# Tuning a nanobody against a Burkholderia ABC transporter

The target is an ABC transporter from Burkholderia, possibly a single domain of it: MPLAEHIDEVLGEREGHRAPRERFELELEDHLDPRSADQALRGVIDWGRYAGLLDYDDHTRTFGR

The starting binder is a nanobody (VHH): QVQLVESGGGSVQAGGSLRLSCAASGSISDYDVLAWFRQAPGKGREGVAVIIYIILYRDAVKGRFTISQDNAKNTLYLQMNSLKPEDTAMYYCAAQRLSDYYNSGGRIEEIPYWGQGTQVTVSS

Predicted structure:
């Protein structure tokens, strides 16, 4: 299962359509070293917000839509 | 640097399908971000689908559009099914290396490589 569908799937299943950043960091770290996983996730956040495809609250470190 | 050229746009009736192509002048496997954006007249540019380790879709196109890449052909695709009049827009592809993004200070709007766009018009 692609990771992109996983984030969207988790958000669709959760009440309020939100999930903490750490939920996905651990999954990326199964495939990438921690620095690469962090960079990947930051890229997802930045591009997702720029493209208008997801929301991320920097204060609470939580994905939403 | 990469140059991107979109093609495959056109006019189609609602319910129809189109496949957009974005040909790259270099290896697209070197890029961490590959994306399709669209812009309707009088509106801002909005994301449609993005590959960045994961694939993100705009809710309005989920289940109807599929982004994919063929690294051997250096081409990004957008398969658009069940097209609606509200999908009418100029479609652009974009590419980015995250290392270039972070080395430039993280100003996303200044970094992406963009194509010239291909028009998609969906009539009811």
């Amino acid at each position: 299962m692609p990771l992109a569908e996983h984030i969207d799937e988790v958000l669709g299943e959760r009440e309020g359509h939100r999930a903490p950043r750490e939920r996905f960091e651990l999954e990326l770290e199964d495939h990438l070293d921690p620095r690469s996983a962090d960079q990947a996730l930051r890229g997802v956040i930045d591009w997702g917000r720029y493209a208008g495809l997801l929301d991320y609250d920097d204060h609470t470190r939580t994905f939403g839509r | 640097q990469v140059q991107l050229v979109e093609s495959g746009g056109g006019s189609v009736q609602a319910g129809g399908s189109l496949r957009l192509s974005c040909a790259a002048s270099g290896s697209i496997s070197d890029y961490d971000v590959l994306a399709w954006f669209r812009q309707a007249p009088g509106k801002g540019r909005e994301g449609v689908a993005v590959i960045i380790y994961i694939i993100l879709y705009r809710d309005a196109v989920k289940g109807r559009f599929t982004i994919s890449q063929d690294n051997a052909k250096n081409t990004l695709y957008l398969q658009m099914n069940s097209l609606k009049p509200e999908d009418t827009a100029m479609y652009y592809c974009a590419a980015q290396r995250l290392s270039d993004y972070y080395n430039s200070g993280g100003r996303i709007e200044e970094i992406p490589y963009w194509g010239q766009g291909t028009q998609v018009t969906v009539s009811s």

The site centers on the target helix bearing Gly43, Val44, Trp47 and Tyr50, which meets the nanobody's framework and all three complementarity-determining regions (CDRs). CDR2 also reaches target Leu53 and Leu54 in the following loop, as well as the target's N-terminal segment.

All structures here are modeled, so read every effect on binding as a prediction rather than a measurement. Each mutant is built on, and compared with, the incumbent, meaning the best design so far. Numbering is sequential rather than by an antibody scheme, and residues belong to the nanobody unless labeled as the target's.

## CDR2 and CDR3 around the central helix

Val50Tyr/Tyr53Ser/Tyr102Gly is predicted to be strongly deleterious. In the incumbent, CDR2's Val50 and Tyr53 rest against target Leu53 and Ala40, respectively, while CDR3's Tyr102 touches target Gln39 and hydrogen-bonds to the backbone of target Gly43. The mutant cannot be placed reliably. Crowding at position 50 or the loss of either aromatic ring could be responsible.

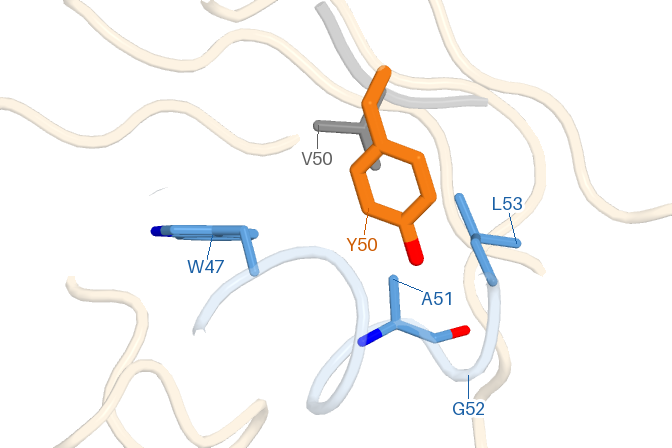
Val50Tyr, laid onto the earlier pose near target Trp47, Ala51 and Leu53, with the old side chain gray, the new one orange and target residues blue. In every panel, a dashed line is a polar contact in that particular model; the discussion ignores those that don't recur across predictions.

Asp59Glu, in CDR2, is predicted to be neutral. Aspartate only grazes target Arg65, whereas the longer glutamate forms a salt bridge with it. The cost of desolvating and ordering the charged side chains may cancel the attraction, and Asp59 stays.

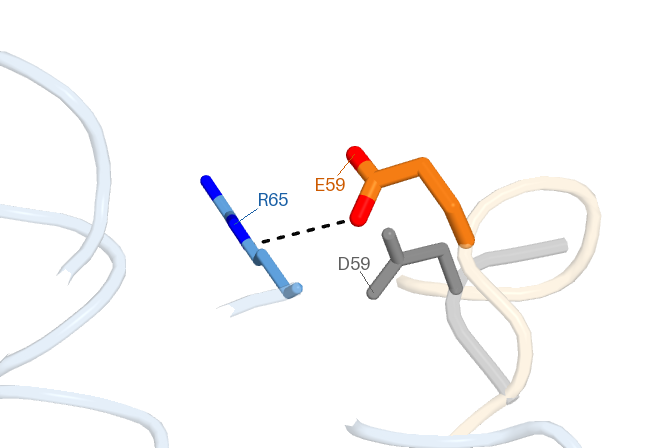
Asp59Glu beside target Arg65.

The calculation disfavors Tyr53Pro. The ring that lay against target Ala40 is gone, and no dependable binding geometry emerges. Proline restricts the backbone and lacks an amide hydrogen, either of which might unsettle CDR2.

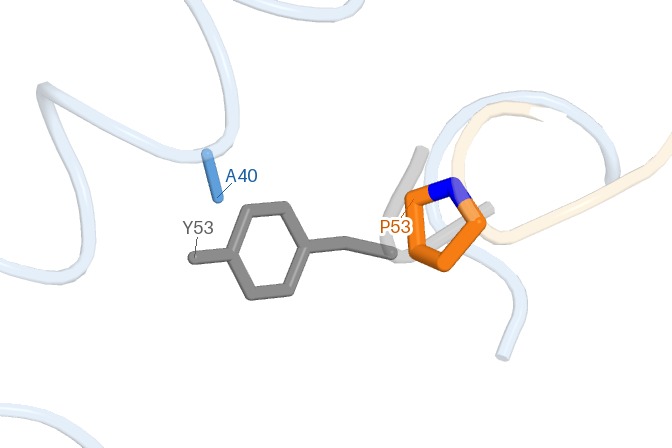
Tyr53Pro with target Ala40.

Val50Met/Tyr53Ile/Leu98Phe is predicted to be tolerated, without gain, and is not kept. Met50 retains target Leu53 and extends to target Trp47, Ile53 still meets target Ala40, and CDR3's Phe98 lies over target Gly43 as leucine did. Position 53 can apparently do without an aromatic ring, at least in this combination.

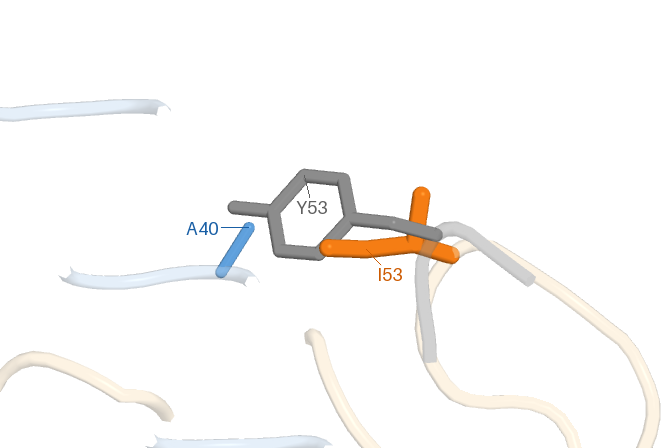
Tyr53Ile next to target Ala40.

For Glu109Gln, in CDR3, the predicted effect is neutral. Glutamate only brushes target Tyr50, and glutamine finds no lasting partner, suggesting that this peripheral charge matters little. The incumbent stands.

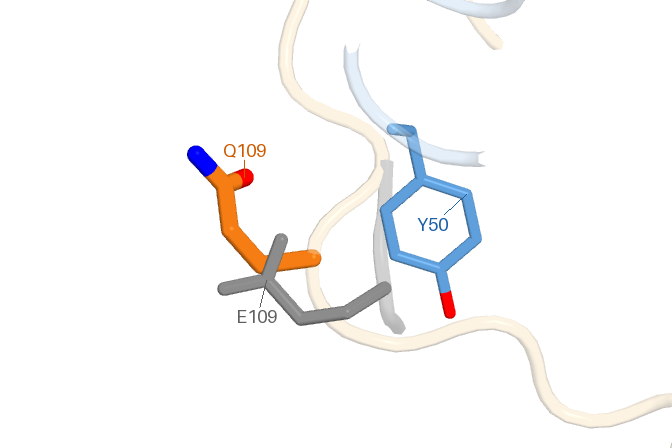
Glu109Gln near target Tyr50.

Val50Pro/Ile55Leu/Tyr57Gln, all in CDR2, is predicted to be severely damaging. Of the original residues, only Val50 sits firmly against target Leu53. Tyr57 skims that same leucine, and Ile55 skims target Ala4, Glu5 and Asp8. The mutant yields no trustworthy complex. Proline may distort the strand entering CDR2, but its effect is not isolated.

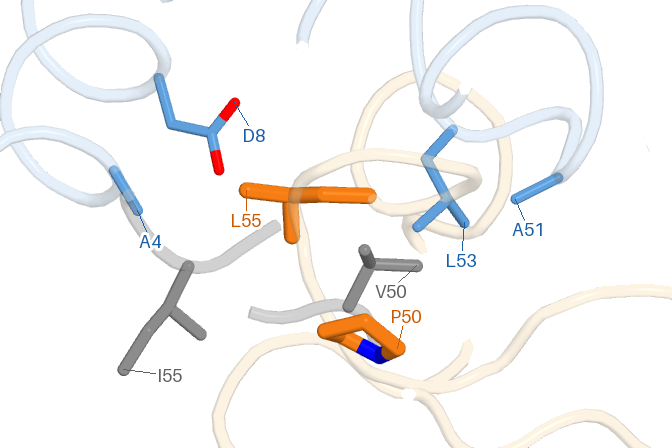
Ile55Leu and Val50Pro, laid onto the earlier pose, with target Ala4, Asp8, Ala51 and Leu53.

Arg58Lys/Tyr102Lys/Ile108Trp is disfavored by the calculation. CDR2's Arg58 normally hydrogen-bonds to the backbone of target Ala51 and leans on target Leu53, while CDR3's Ile108 nestles among target Asp46, Trp47 and Tyr50. Lysines may be poor replacements for the hydrogen-bonding Arg58 and Tyr102, and tryptophan may be too large. With the mutant's placement uncertain, these remain guesses.

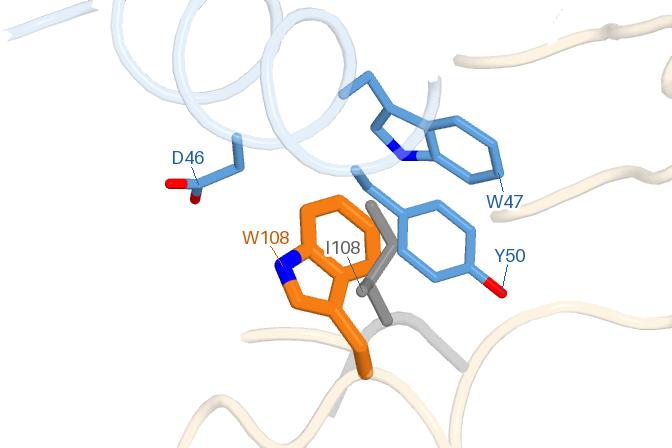
Ile108Trp with target Asp46, Trp47 and Tyr50.

Leu98Glu is predicted to be neutral. Leucine's contact with target Gly43 gives way to a glancing approach to target Gln39, and Tyr102 loses its hydrogen bond to the target Gly43 backbone. Neither lost interaction appears essential, though Leu98 is retained.

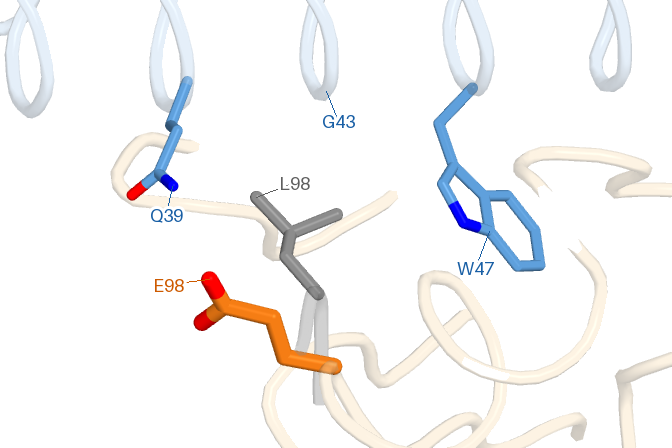
Leu98Glu with target Gln39, Gly43 and Trp47.

## The target's Leu53–Leu54 loop and the adjoining helix

Leu56Trp, in CDR2, is predicted to be deleterious. Leucine fits against target Leu53 and Leu54, but the tryptophan mutant has no well-defined position on the target. The rigid indole is probably too bulky for this aliphatic patch.

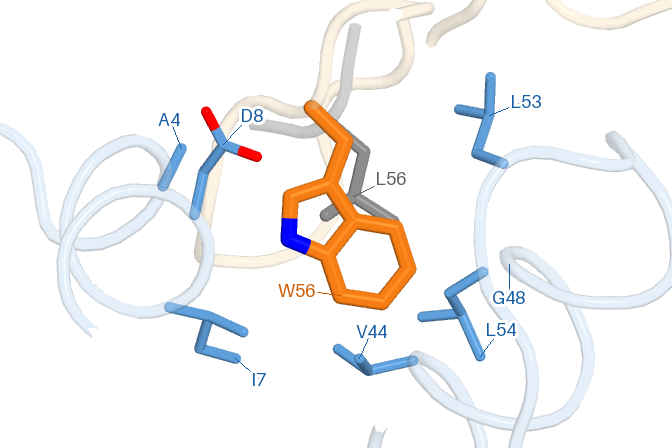
Leu56Trp amid target residues including Ile7, Val44, Leu53 and Leu54.

Leu56Ile/Tyr102Phe/Pro112Val is predicted to be beneficial and becomes the incumbent. Ile56 keeps both target leucines with a differently branched side chain of the same size, and CDR3's Val112 preserves proline's contact with target Trp47. Phe102 gives up the hydrogen bond to target Gly43 but lies against target Arg42 as well as Gln39.

Nearby, Ile54 gains contact with target Glu5, and Ile55 meets target His6 through packing and a backbone hydrogen bond. Closer engagement of the target's N-terminal segment may explain the gain, although no single substitution can claim it.

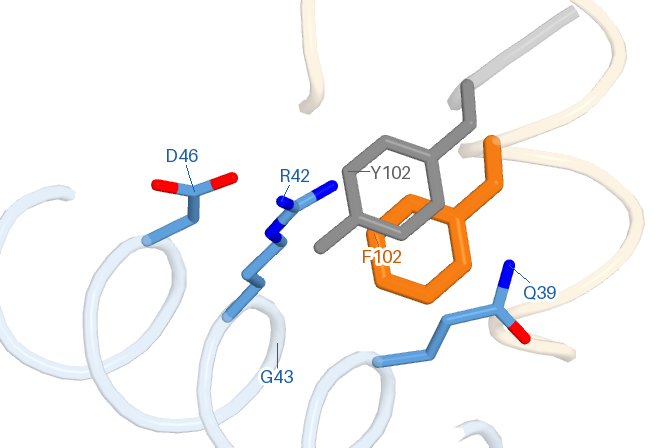
Tyr102Phe with target Gln39, Arg42, Gly43 and Asp46.

## CDR2 between the helix and the target's N-terminal segment

The calculation strongly disfavors Val50Pro/Tyr53Phe/Ile55Val. In the incumbent, Val50 touches target Leu53, Tyr53 touches target Ala40 and pairs backbones with target Ala4, and Ile55 engages target His6. The mutant gives no reliable structure for comparison. Both mutants containing Pro50 fare very poorly, which casts suspicion on the proline without isolating it.

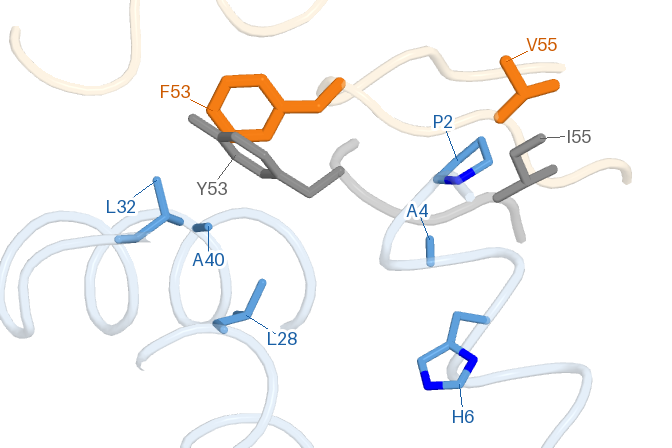
Tyr53Phe and Ile55Val with target residues including Ala4, His6 and Ala40.

Ile54Phe is predicted to be highly advantageous and is carried forward. Isoleucine touches target Ala4, Glu5, Ile7 and Val44. Phenylalanine keeps the latter two and reaches target Leu3, Phe24 and Leu28, apparently filling a hydrophobic pocket between helices.

Its neighbors adjust too. Ile51 meets target Pro2, Tyr53 pairs backbones with target Leu3, and Ile55 exchanges its hydrogen bond to target His6 for one to the backbone of target Glu5. A well-seated ring may thus help align the surrounding main chain.

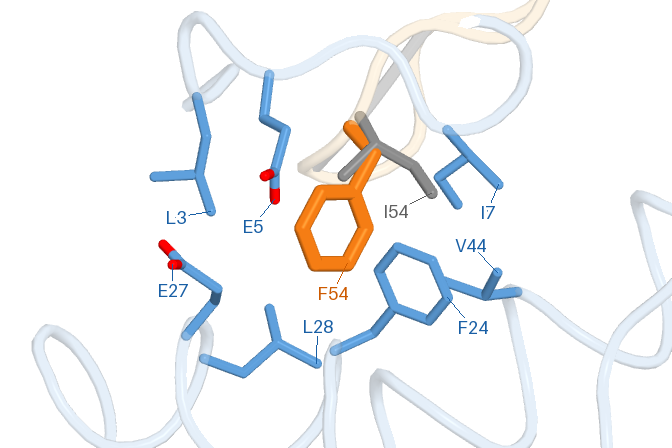
Ile54Phe among target residues including Leu3, Ile7, Phe24, Leu28 and Val44.

Ile52Phe is predicted to be severely damaging. Either side chain contacts target Gly43, Val44 and Trp47, but other interactions shift. Tyr57 loses a backbone hydrogen bond to target Asp8, Leu98 leaves target Gly43, and Phe102 leaves target Arg42. New contacts from Tyr53 to target Leu32 and from Tyr101 to target Gly43 do not compensate. Against the helix surface, the larger ring plausibly acts as a wedge.

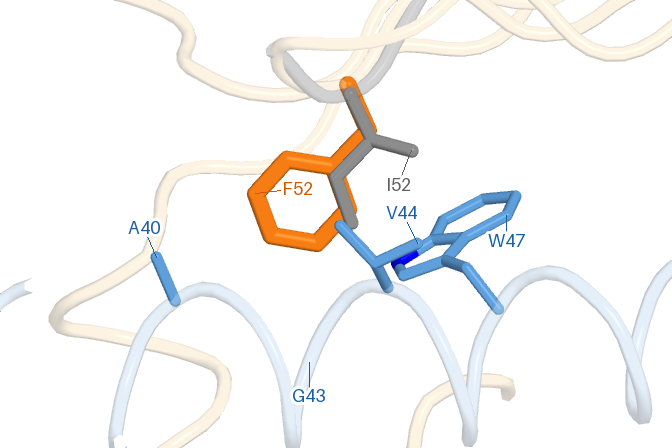
Ile52Phe facing target Ala40, Gly43, Val44 and Trp47.

Phe54Tyr/Phe102Leu/Val112Leu is strongly disfavored by the calculation. Tyr54 hydrogen-bonds to target Glu27 and the target Phe24 backbone but loses target Val44. Leu102 loses target Arg42, while Leu112 adds target Tyr50 and Val50 adds target Trp47. Burying a hydroxyl may cost more than its new bonds repay, though the CDR3 substitutions could share the blame.

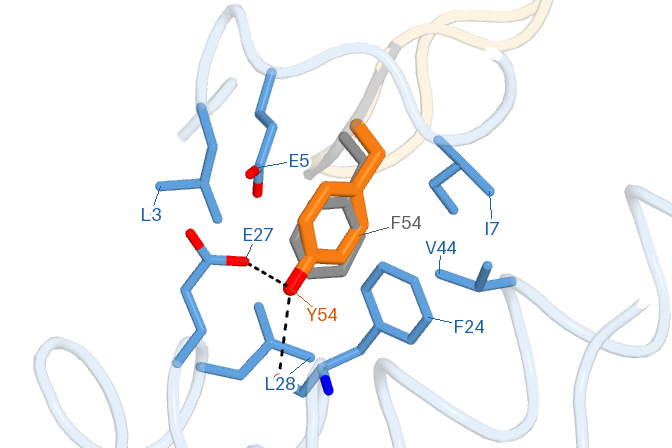
Phe54Tyr with target residues including Phe24, Glu27 and Val44.

A strongly deleterious effect is predicted for Phe54Leu. Leucine keeps target Leu3, Ile7, Phe24 and Leu28 but trades target Val44 for Glu5, while Tyr53 picks up target Leu32. Of the residues tried here, only phenylalanine reaches target Phe24 and Val44 at once, suggesting that spanning the pocket matters beyond hydrophobicity alone.

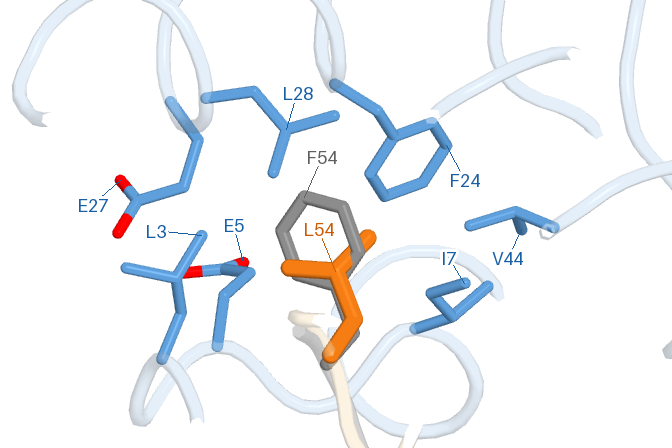
Phe54Leu with target residues including Ile7, Phe24, Leu28 and Val44.

Tyr57Glu is favored by the calculation and is kept. Glutamate preserves the contact with target His6 and the backbone hydrogen bond to target Asp8. However, it loses tyrosine's packing against that aspartate and brings negative charge near target Asp8 and Glu9, which would ordinarily repel it. The contacts do not explain this gain.

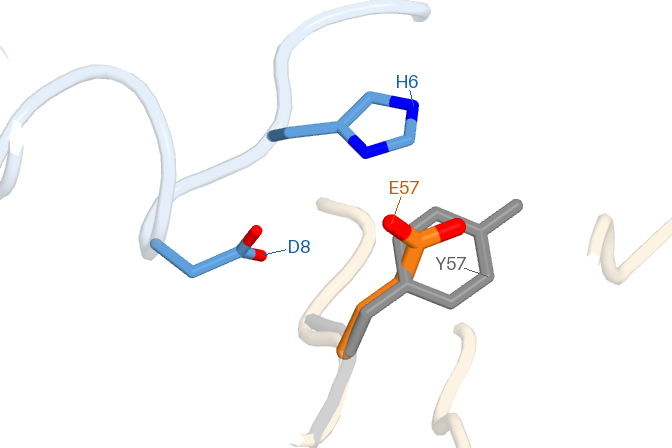
Tyr57Glu beside target His6 and Asp8.

## The whole interface

The best design carries Ile54Phe/Leu56Ile/Tyr57Glu/Tyr102Phe/Pro112Val. It has a confidently modeled interface and is strongly favored by the calculation over the start.

Its sequence is: QVQLVESGGGSVQAGGSLRLSCAASGSISDYDVLAWFRQAPGKGREGVAVIIYFIIERDAVKGRFTISQDNAKNTLYLQMNSLKPEDTAMYYCAAQRLSDYFNSGGRIEEIVYWGQGTQVTVSS

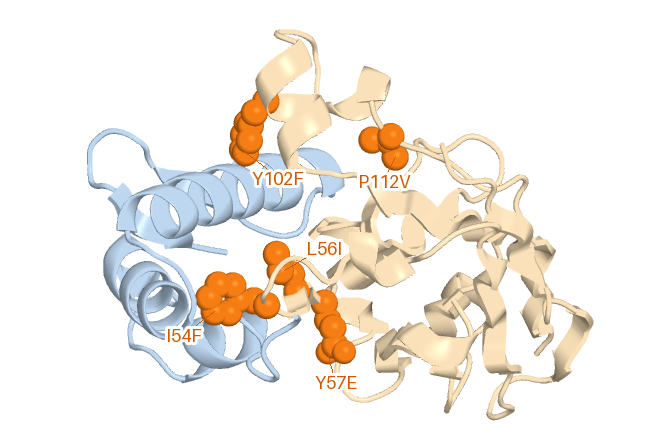
The final complex, with the target pale blue, the binder pale orange and side chains that differ from the start as orange spheres.

Against this target, the predictions favor closely fitted hydrophobic side chains supported by backbone pairing. The clearest preference is phenylalanine at position 54, spanning the pocket from target Phe24 to Val44, while residues 53 and 55 hydrogen-bond along the target's N-terminal backbone. Positions 52 and 56 suit compact aliphatic residues such as isoleucine.

Val33, Phe37, Ile108, Val112 and Trp114 supply nonpolar cover for target Trp47 and Tyr50, and Arg58 bonds to the backbone at that helix's end. Ile56, Phe102 and Val112 are supported only as a set, while Glu57 is favored on its own for unclear reasons.

The predictions argue against aromatic bulk at 52 or 56, leucine at 54, and proline at 53 and probably 50. Tyrosine at 54 is also suspect. The substitutions tried at 59, 98 and 109 make little predicted difference, even when one adds a salt bridge.